The binder covers a stretch of target surface built from helices, strands and loops, where aromatic and other nonpolar side chains lie among charged ones. The target is a GNAT family acetyltransferase from Eubacteriales, possibly a single domain of it, and the binder is a helical minibinder of 65 residues. Every structure and outcome here comes from a prediction model, and no binding was measured.

Target sequence: MENNFNVEYVRVSRKNPELCAEFLNLGYEYMKEVASDWSTEMHNKFLNSILNHQTEDERWLIGLKINDSMVGFSHFKIDRSERIGWGYIMEFYIMPDFRRKGLGRKLYSLIREEFATYEIKDIWLTANKVNGEPFWFSLGFLDSGETEHEMKILTISI

Starting binder: MSIKERLRTILIRFQKNNRSSREKRRKADAIVEILAANASNPEDVLLRIIDADDDDFDDVLREFR

The two are predicted to dock like this:
């Protein structure tokens, strides 16, 4: 059982400026972890690009909130360009202080349920060798044997 | 990390975020090579084009040829 957190999920788009501001603030911390050698201007442009794409169908930016504070998010879509018809998890983040409390598994469960409503059979993502792999393996993802820019491509059938 | 590797990583991450065609992804390597070799501030040029359409990519490639 999760530790009595009041967990809420919210879909982020520019229709709700307050959620966008929360996402951008949290996203900046995320970019420091995953793209530390990028400029701040490039971080900002990337996060705003995510928001701009939320007008597309089959694409989601979901925030995870605990007691009215956003503590994680995921950007995912149905892939129509590389692994056509697969679910694709592009960004996935839980704040460090909220890790190892089952929140990542809960967020993934939401993503998996969303994909299931579209009859998606397979999900893919890239994970780096330093962060993320043990978490995804614990969820049943498998090493596909392929890499992209030294990141393993992991897959799961659902 | 080299400038070339950083430019490639940035461009690829944006293209996966976008609805990139396979041709646009193939052009990413060419763009990185041209910017690394020719632009005085390649990250600023990359900032102009990272959400661009394929036609805008061709315009940037012509600018540096």
């Amino acid at each position: 059982m999760e530790n009595n957190f009041n967990v809420e999920y919210v879909r982020v788009s520019r229709k709700n400026p307050e959620l966008c501001a929360e996402f951008l603030n949290l996203g900046y911390e995320y970019m420091k972890e995953v793209a530390s050698d990028w400029s701040t201007e490039m971080h900002n442009k990337f996060l705003n690009s995510i928001l701009n794409h939320q007008t597309e169908d089959e694409r989601w930016l979901i925030g995870l909130k605990i007691n009215d504070s956003m503590v994680g998010f995921s950007h995912f879509k149905i892939d129509r360009s590389e692994r056509i018809g697969w679910g694709y998890i592009m960004e996935f983040y839980i704040m460090p202080d909220f890790r190892r409390k089952g929140l990542g598994r809960k967020l993934y469960s939401l993503i998996r349920e969303e994909f299931a409503t579209y009859e998606i059979k397979d999900i893919w993502l890239t994970a780096n060798k330093v962060n993320g792999e043990p978490f995804w393996f614990s969820l049943g993802f498998l090493d596909s044997g392929e890499t992209e820019h030294e990141m393993k491509i992991l897959t799961i059938s659902i | 990390m080299s400038i070339k590797e950083r430019l490639r990583t940035i461009l690829i991450r944006f293209q996966k975020n976008n609805r990139s065609s396979r041709e646009k992804r193939r052009k990413a390597d060419a763009i990185v090579e041209i910017l690394a070799a020719n632009a005085s501030n390649p990250e600023d040029v990359l900032l102009r084009i990272i959400d661009a359409d394929d036609d805008d990519f061709d315009d940037v490639l012509r600018e540096f040829r």

Each round makes substitutions in the binder and compares the result with the parent sequence, the best design up to that point.

Q: What follows from R13→G, E43→Q and L47→V? R13, in helix 1, hydrogen-bonds to target Y30, lies against W38 and F46, and pairs with E91. In helix 3, E43 grazes target S39 and M42, and L47 rests on E41, M42 and K45.

A: Predicted binding is reduced, and the model cannot place the binder reliably. Glycine gives up all of arginine's side-chain contacts and tends to destabilize helices, making it the leading suspect.

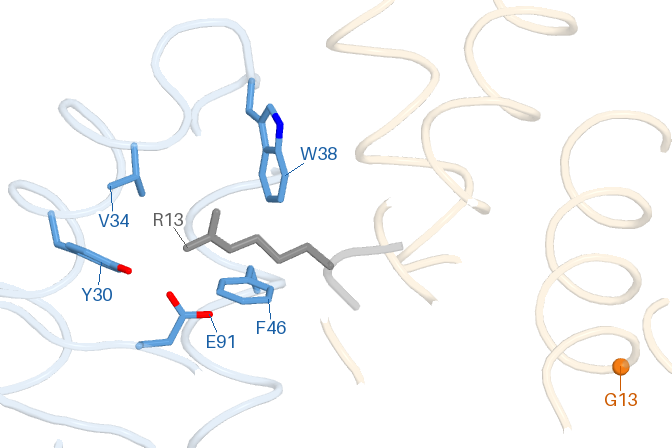
R13→G beside target Y30, W38, F46 and E91, with the old side chain gray, the new one orange and target residues blue. Only one of the repeated predictions is pictured each time, with dashes for its possible hydrogen bonds; the text counts only contacts that most of the models share.

Q: How do K16→G and R19→Q fare? K16, in helix 1, touches target Y88, pairs with E148 and makes a backbone hydrogen bond to K77. Loop residue R19 pairs with target E56.

A: The variant is a poorer predicted binder with an uncertain placement. Removing two positive charges that face glutamates probably matters.

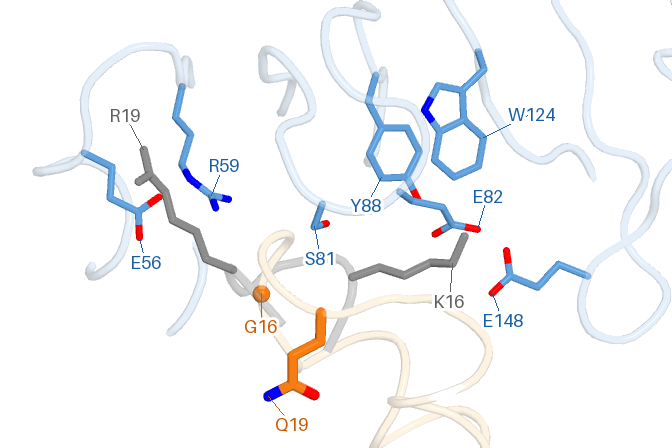
K16→G and R19→Q with target E56, Y88 and E148.

Q: What if I12, which lies on target H149, is changed by I12→M, while R19→L replaces the partner of target E56?

A: The pair is expected to reduce affinity, and no dependable complex emerges. Leucine, like glutamine, cannot form the salt bridge, though methionine may also contribute.

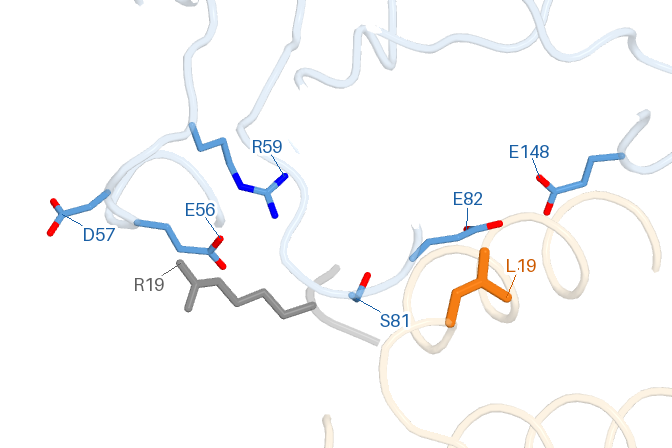
R19→L near target E56 and R59.

Q: R8 rests on target H149, and R25, in helix 2, pairs with target E82 and E148. What do R8→N and R25→H do?

A: This design is inferior by the score, with its position unresolved. Both side chains become shorter, so lost reach is one possible cause.

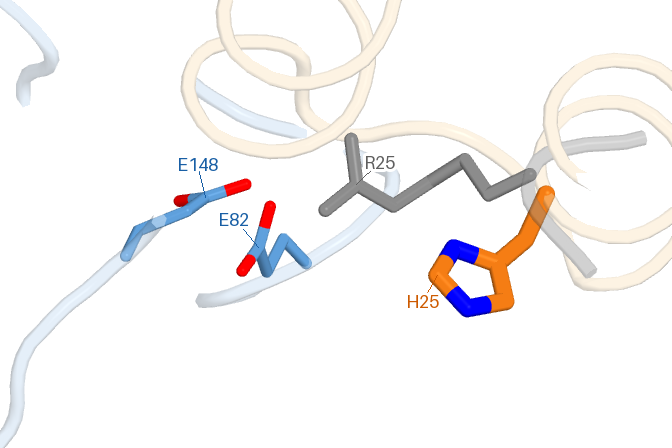
R25→H with target E82 and E148.

Q: Next come I3→E, K16→R and R25→L. I3 has no lasting target contact, K16 reaches target K77, Y88 and E148, and R25 pairs with E82 and E148. What happens?

A: Predicted binding is greatly improved, and this becomes the parent sequence. R16 keeps the lysine's partners, adds target W124 and pairs with E82 as well as E148. L25 lies against E82, E3 makes no lasting contact, and binder R22 gains a hydrogen bond to the backbone of target S81. Arginine's broad, flat charged group plausibly suits this acidic, aromatic site and takes over the salt bridges of R25, but no substitution is tested alone.

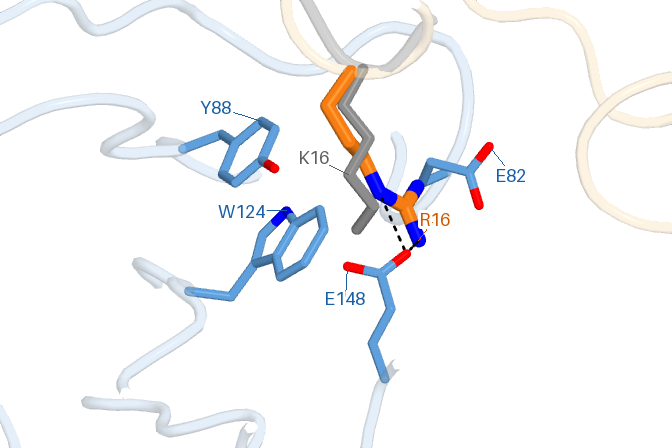
K16→R among target E82, Y88, W124 and E148.

Q: Loop residue S20 only brushes target S81, and D29, in helix 2, has no stable partner. What comes of S20→T and D29→Y?

A: The result is a poorer predicted binder. T20 still brushes S81, and Y29 just reaches target H149. These faint contacts do not explain the decline.

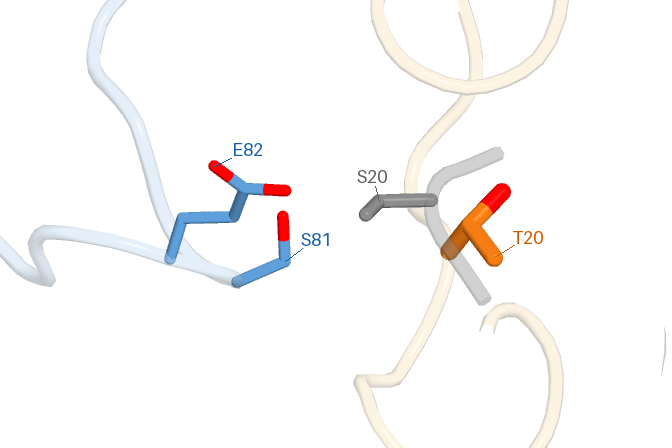
S20→T beside target S81 and E82.

Q: What about R8→F, next to target H149, together with L47→R, where leucine covers target M42 and K45?

A: They are expected to reduce affinity sharply, and the binder finds no clear position. Arginine at 47 would put a positive charge by K45 and spoil a nonpolar contact, a reasonable but unisolated cause.

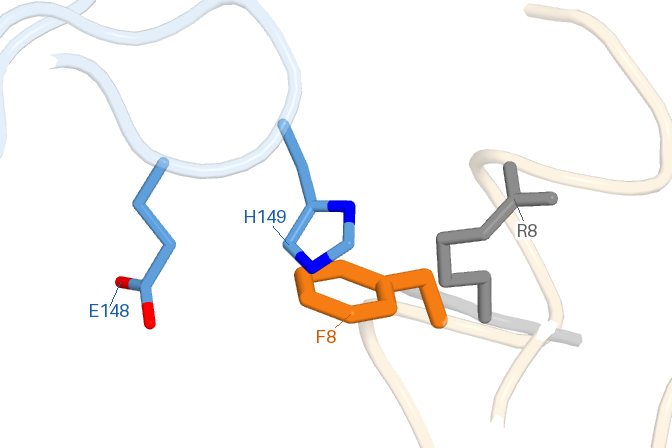
R8→F near target E148 and H149.

Q: E5 has no lasting target contact, F14 nestles among target W38, M42, K45 and F46, and E43 hydrogen-bonds to S39 and touches M42. How do E5→A, F14→I and E43→K compare?

A: The variant is far inferior by the score and cannot be placed with confidence. Isoleucine probably fills that broad nonpolar patch less well than a ring, though the charge changes could also count.

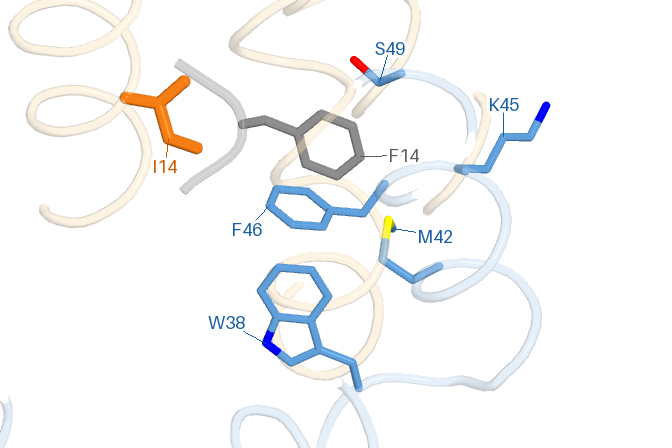
F14→I against target W38, M42, K45 and F46.

Q: What is the effect of M1→V, E5→D and L25→P? M1 grazes target D37, E5 has no regular partner, and L25 sits on target E82.

A: Predicted binding is reduced. The three positions keep similar contacts, and binder D51 gains a salt bridge to target K45, but the hydrogen bonds from N18 to target H53 and R22 to target S81 disappear. Proline may disturb helix 2 and the loop before it.

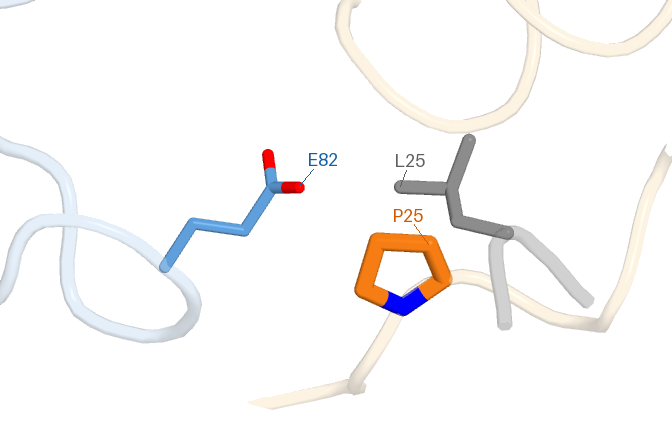
L25→P beside target E82.

Q: R6 leans on target D37, I10 on W38 and M42, and L47 on M42 and K45. Where do R6→N, I10→A and L47→F lead?

A: They give a much poorer predicted binder with no trustworthy arrangement. Alanine may leave a gap by M42, while phenylalanine may crowd its other side.

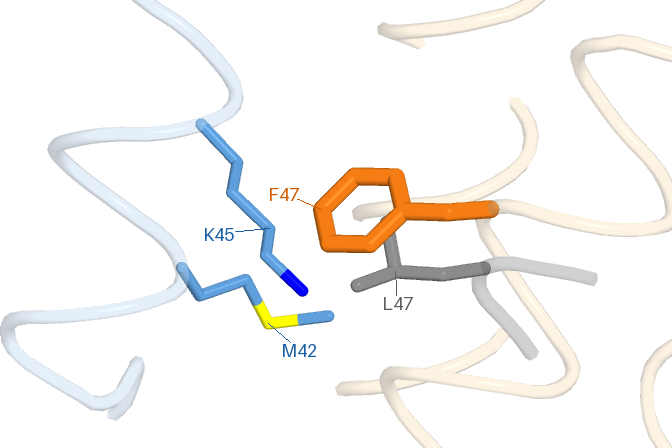
L47→F with target M42 and K45.

Q: Consider I10→V, against target W38 and M42, with R16→W, where arginine contacts target E82, Y88, W124 and E148. What does the model give?

A: Predicted binding drops steeply, and the placement is unreliable. Tryptophan offers the glutamates no charge, and valine covers less nonpolar surface. Either could be responsible.

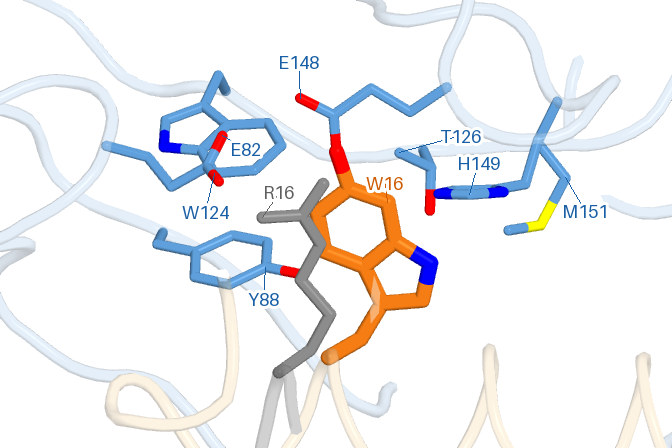
R16→W among target E82, Y88, W124 and E148.

Q: How about R16→L at that same site, plus E43→Q at the contact with target S39 and M42?

A: This pair is far inferior by the score, with no well-defined complex. Every uncharged residue tried at 16 belongs to a weaker predicted design, suggesting that the site needs a positive charge.

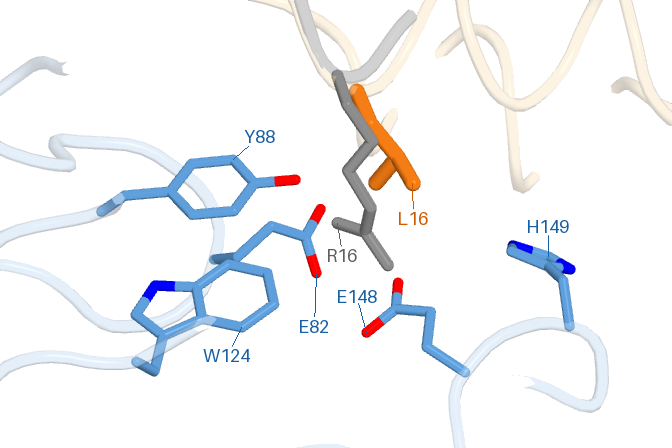
R16→L with target E82, Y88 and E148.

Q: R6 touches target D37, and R13 engages target Y30, W38, F46 and E91. What results from R6→K and R13→K?

A: They are expected to reduce affinity greatly, leaving the binding position in doubt. Both charges are preserved, so arginine's shape or hydrogen bonding seems to matter at one or both positions.

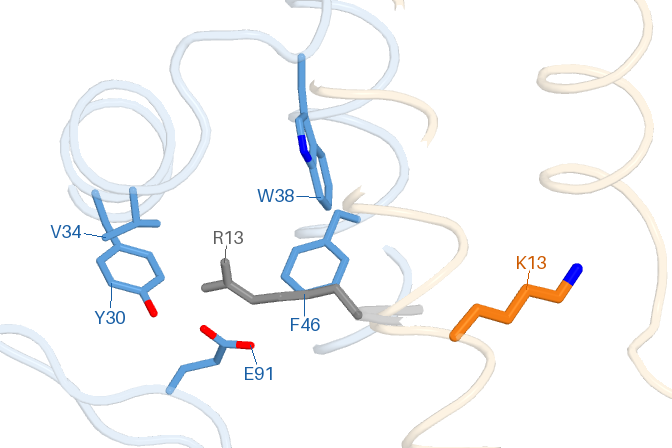
R13→K near target Y30, W38, F46 and E91.

Q: What happens with R13→E, facing target E91, and N18→I, where the loop asparagine hydrogen-bonds to target H53?

A: The design is a far poorer predicted binder and has no reliable placement. Glutamate would likely repel E91, and isoleucine's side chain cannot hydrogen-bond.

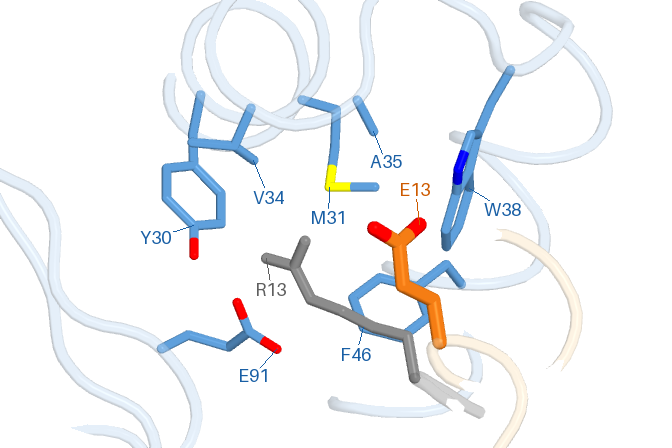
R13→E with target Y30, W38, F46 and E91.

Q: M1 skims target D37, while E43 contacts target S39 and M42. How do M1→K and E43→S turn out?

A: Predicted binding is much reduced, and the model settles on no convincing complex. Every replacement of E43 accompanies a decline, but these modest contacts hardly explain its size.

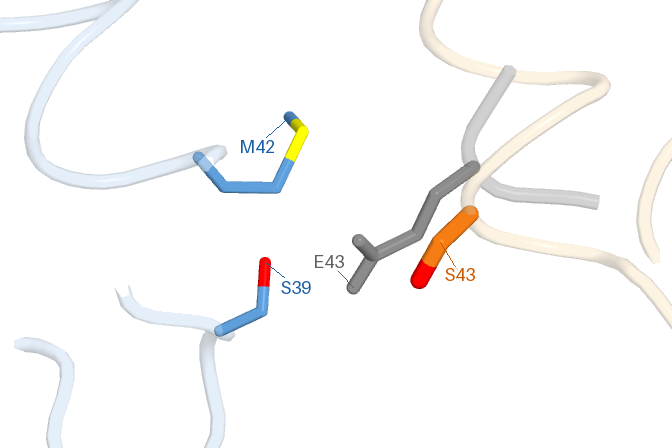
E43→S beside target S39 and M42.

Q: I10 lies on target W38 and M42, and N18 hydrogen-bonds to target H53. What do I10→M and N18→E bring?

A: Together they are expected to enhance affinity, and both enter the parent sequence. M10 keeps the same partners, while E18 makes backbone hydrogen bonds to target R59 and K77. Binder N17 and S21 gain hydrogen bonds to target H53 and S81, respectively, although the R13 bond to Y30 and the R22 bond to S81 are lost. Flexible methionine may fit more snugly, or glutamate may suit its basic neighbors.

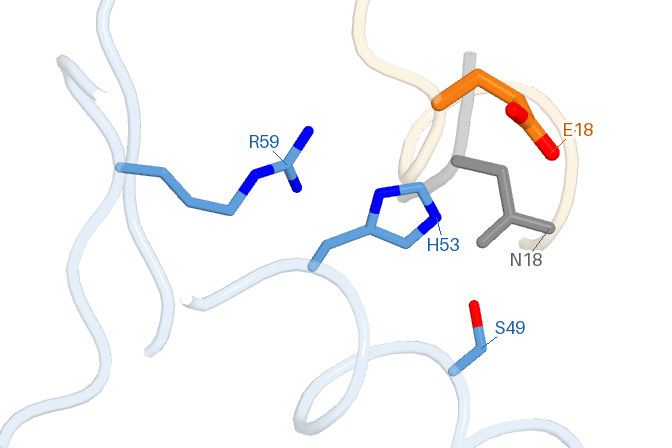
N18→E near target S49, H53 and R59.

Q: In helix 1, Q15 has no lasting target contact, while N17 hydrogen-bonds to target S49 and, through backbone bonds, to H53 and R59. What follows from Q15→L and N17→L?

A: The variant is superior by the score and becomes the parent sequence. L17 keeps the backbone bonds and settles against target F46 and I50, while L15 has no regular partner. E18 gains a hydrogen bond to target H53 but loses that to R59, and E43 loses its bond to target S39. Nonpolar burial at 17 is the likeliest benefit, though leucine at 15 could stabilize the helix.

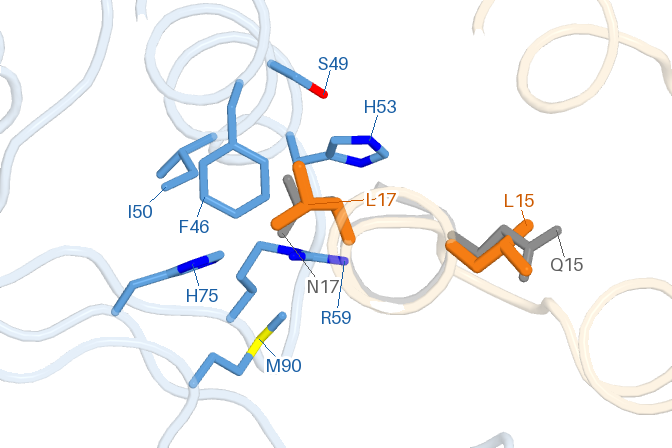
Q15→L and N17→L with target F46, S49, I50 and H53.

Q: What is the effect of M10→D, against target W38 and M42, and L25→D, against target E82?

A: Predicted binding falls sharply, with no credible placement. One aspartate would sit on a nonpolar surface and the other beside a like charge, both probably costly.

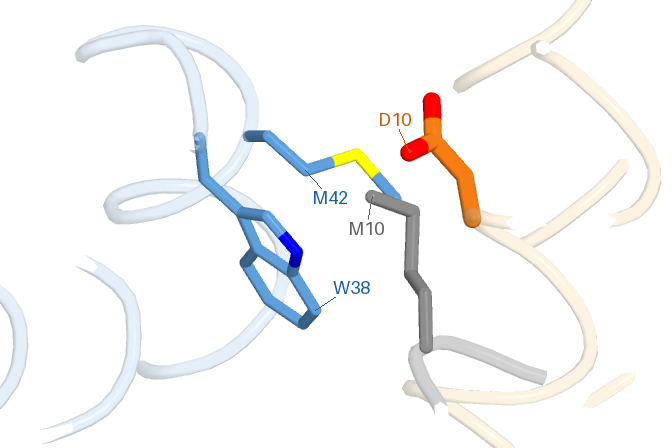
M10→D with target W38 and M42.

Q: S20 brushes target S81, and S21 makes a backbone hydrogen bond to it. How do S20→D and S21→P fare?

A: Predicted binding is essentially unchanged, so the parent sequence stays. Both new residues rest against S81, and the E18 bond to target H53 is lost. This part of the loop appears able to trade hydrogen bonding for packing.

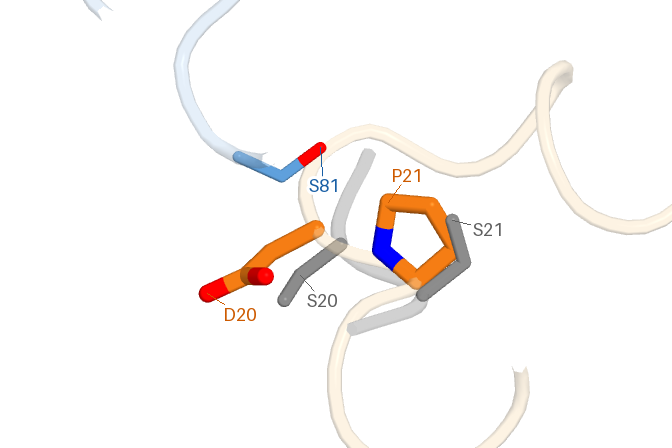
S20→D and S21→P beside target S81.

The best design overall carries I3→E, I10→M, Q15→L, K16→R, N17→L, N18→E and R25→L. It is a far better predicted binder than the start, and its interface is modelled with confidence.

Final binder: MSEKERLRTMLIRFLRLERSSREKLRKADAIVEILAANASNPEDVLLRIIDADDDDFDDVLREFR

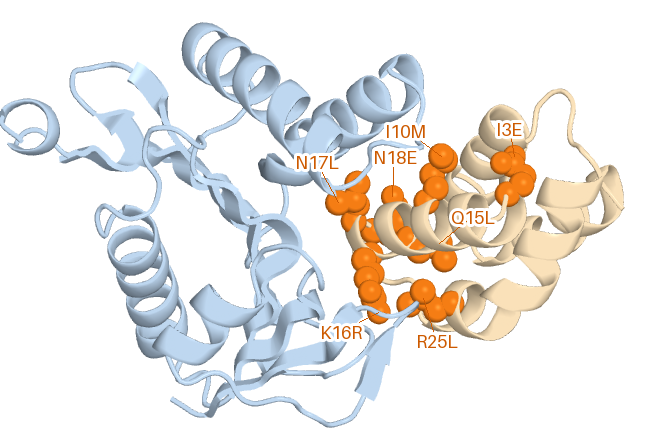
The final complex, with the target pale blue, the binder pale orange and side chains that differ from the start as orange spheres.

Because substitutions always come in groups, the preferences at single positions are inferences. The predictions favor an interface carried mainly by helix 1, with arginine at binder position 13 reaching target E91 and arginine at 16 bridging E82 and E148 beside Y88 and W124. They favor sizeable nonpolar side chains, namely M10, F14, L17 and L47, over the target patch formed by W38, M42, F46 and I50. Around this core, they support a polar residue at 18 near target H53, arginine at 19 by E56, leucine at 25 by E82, and keeping R6, R8 and E43. They argue against replacing R13, removing the charge at 16, shrinking positions 10 or 14, putting acids at 10, 13 or 25, and placing proline in helix 2.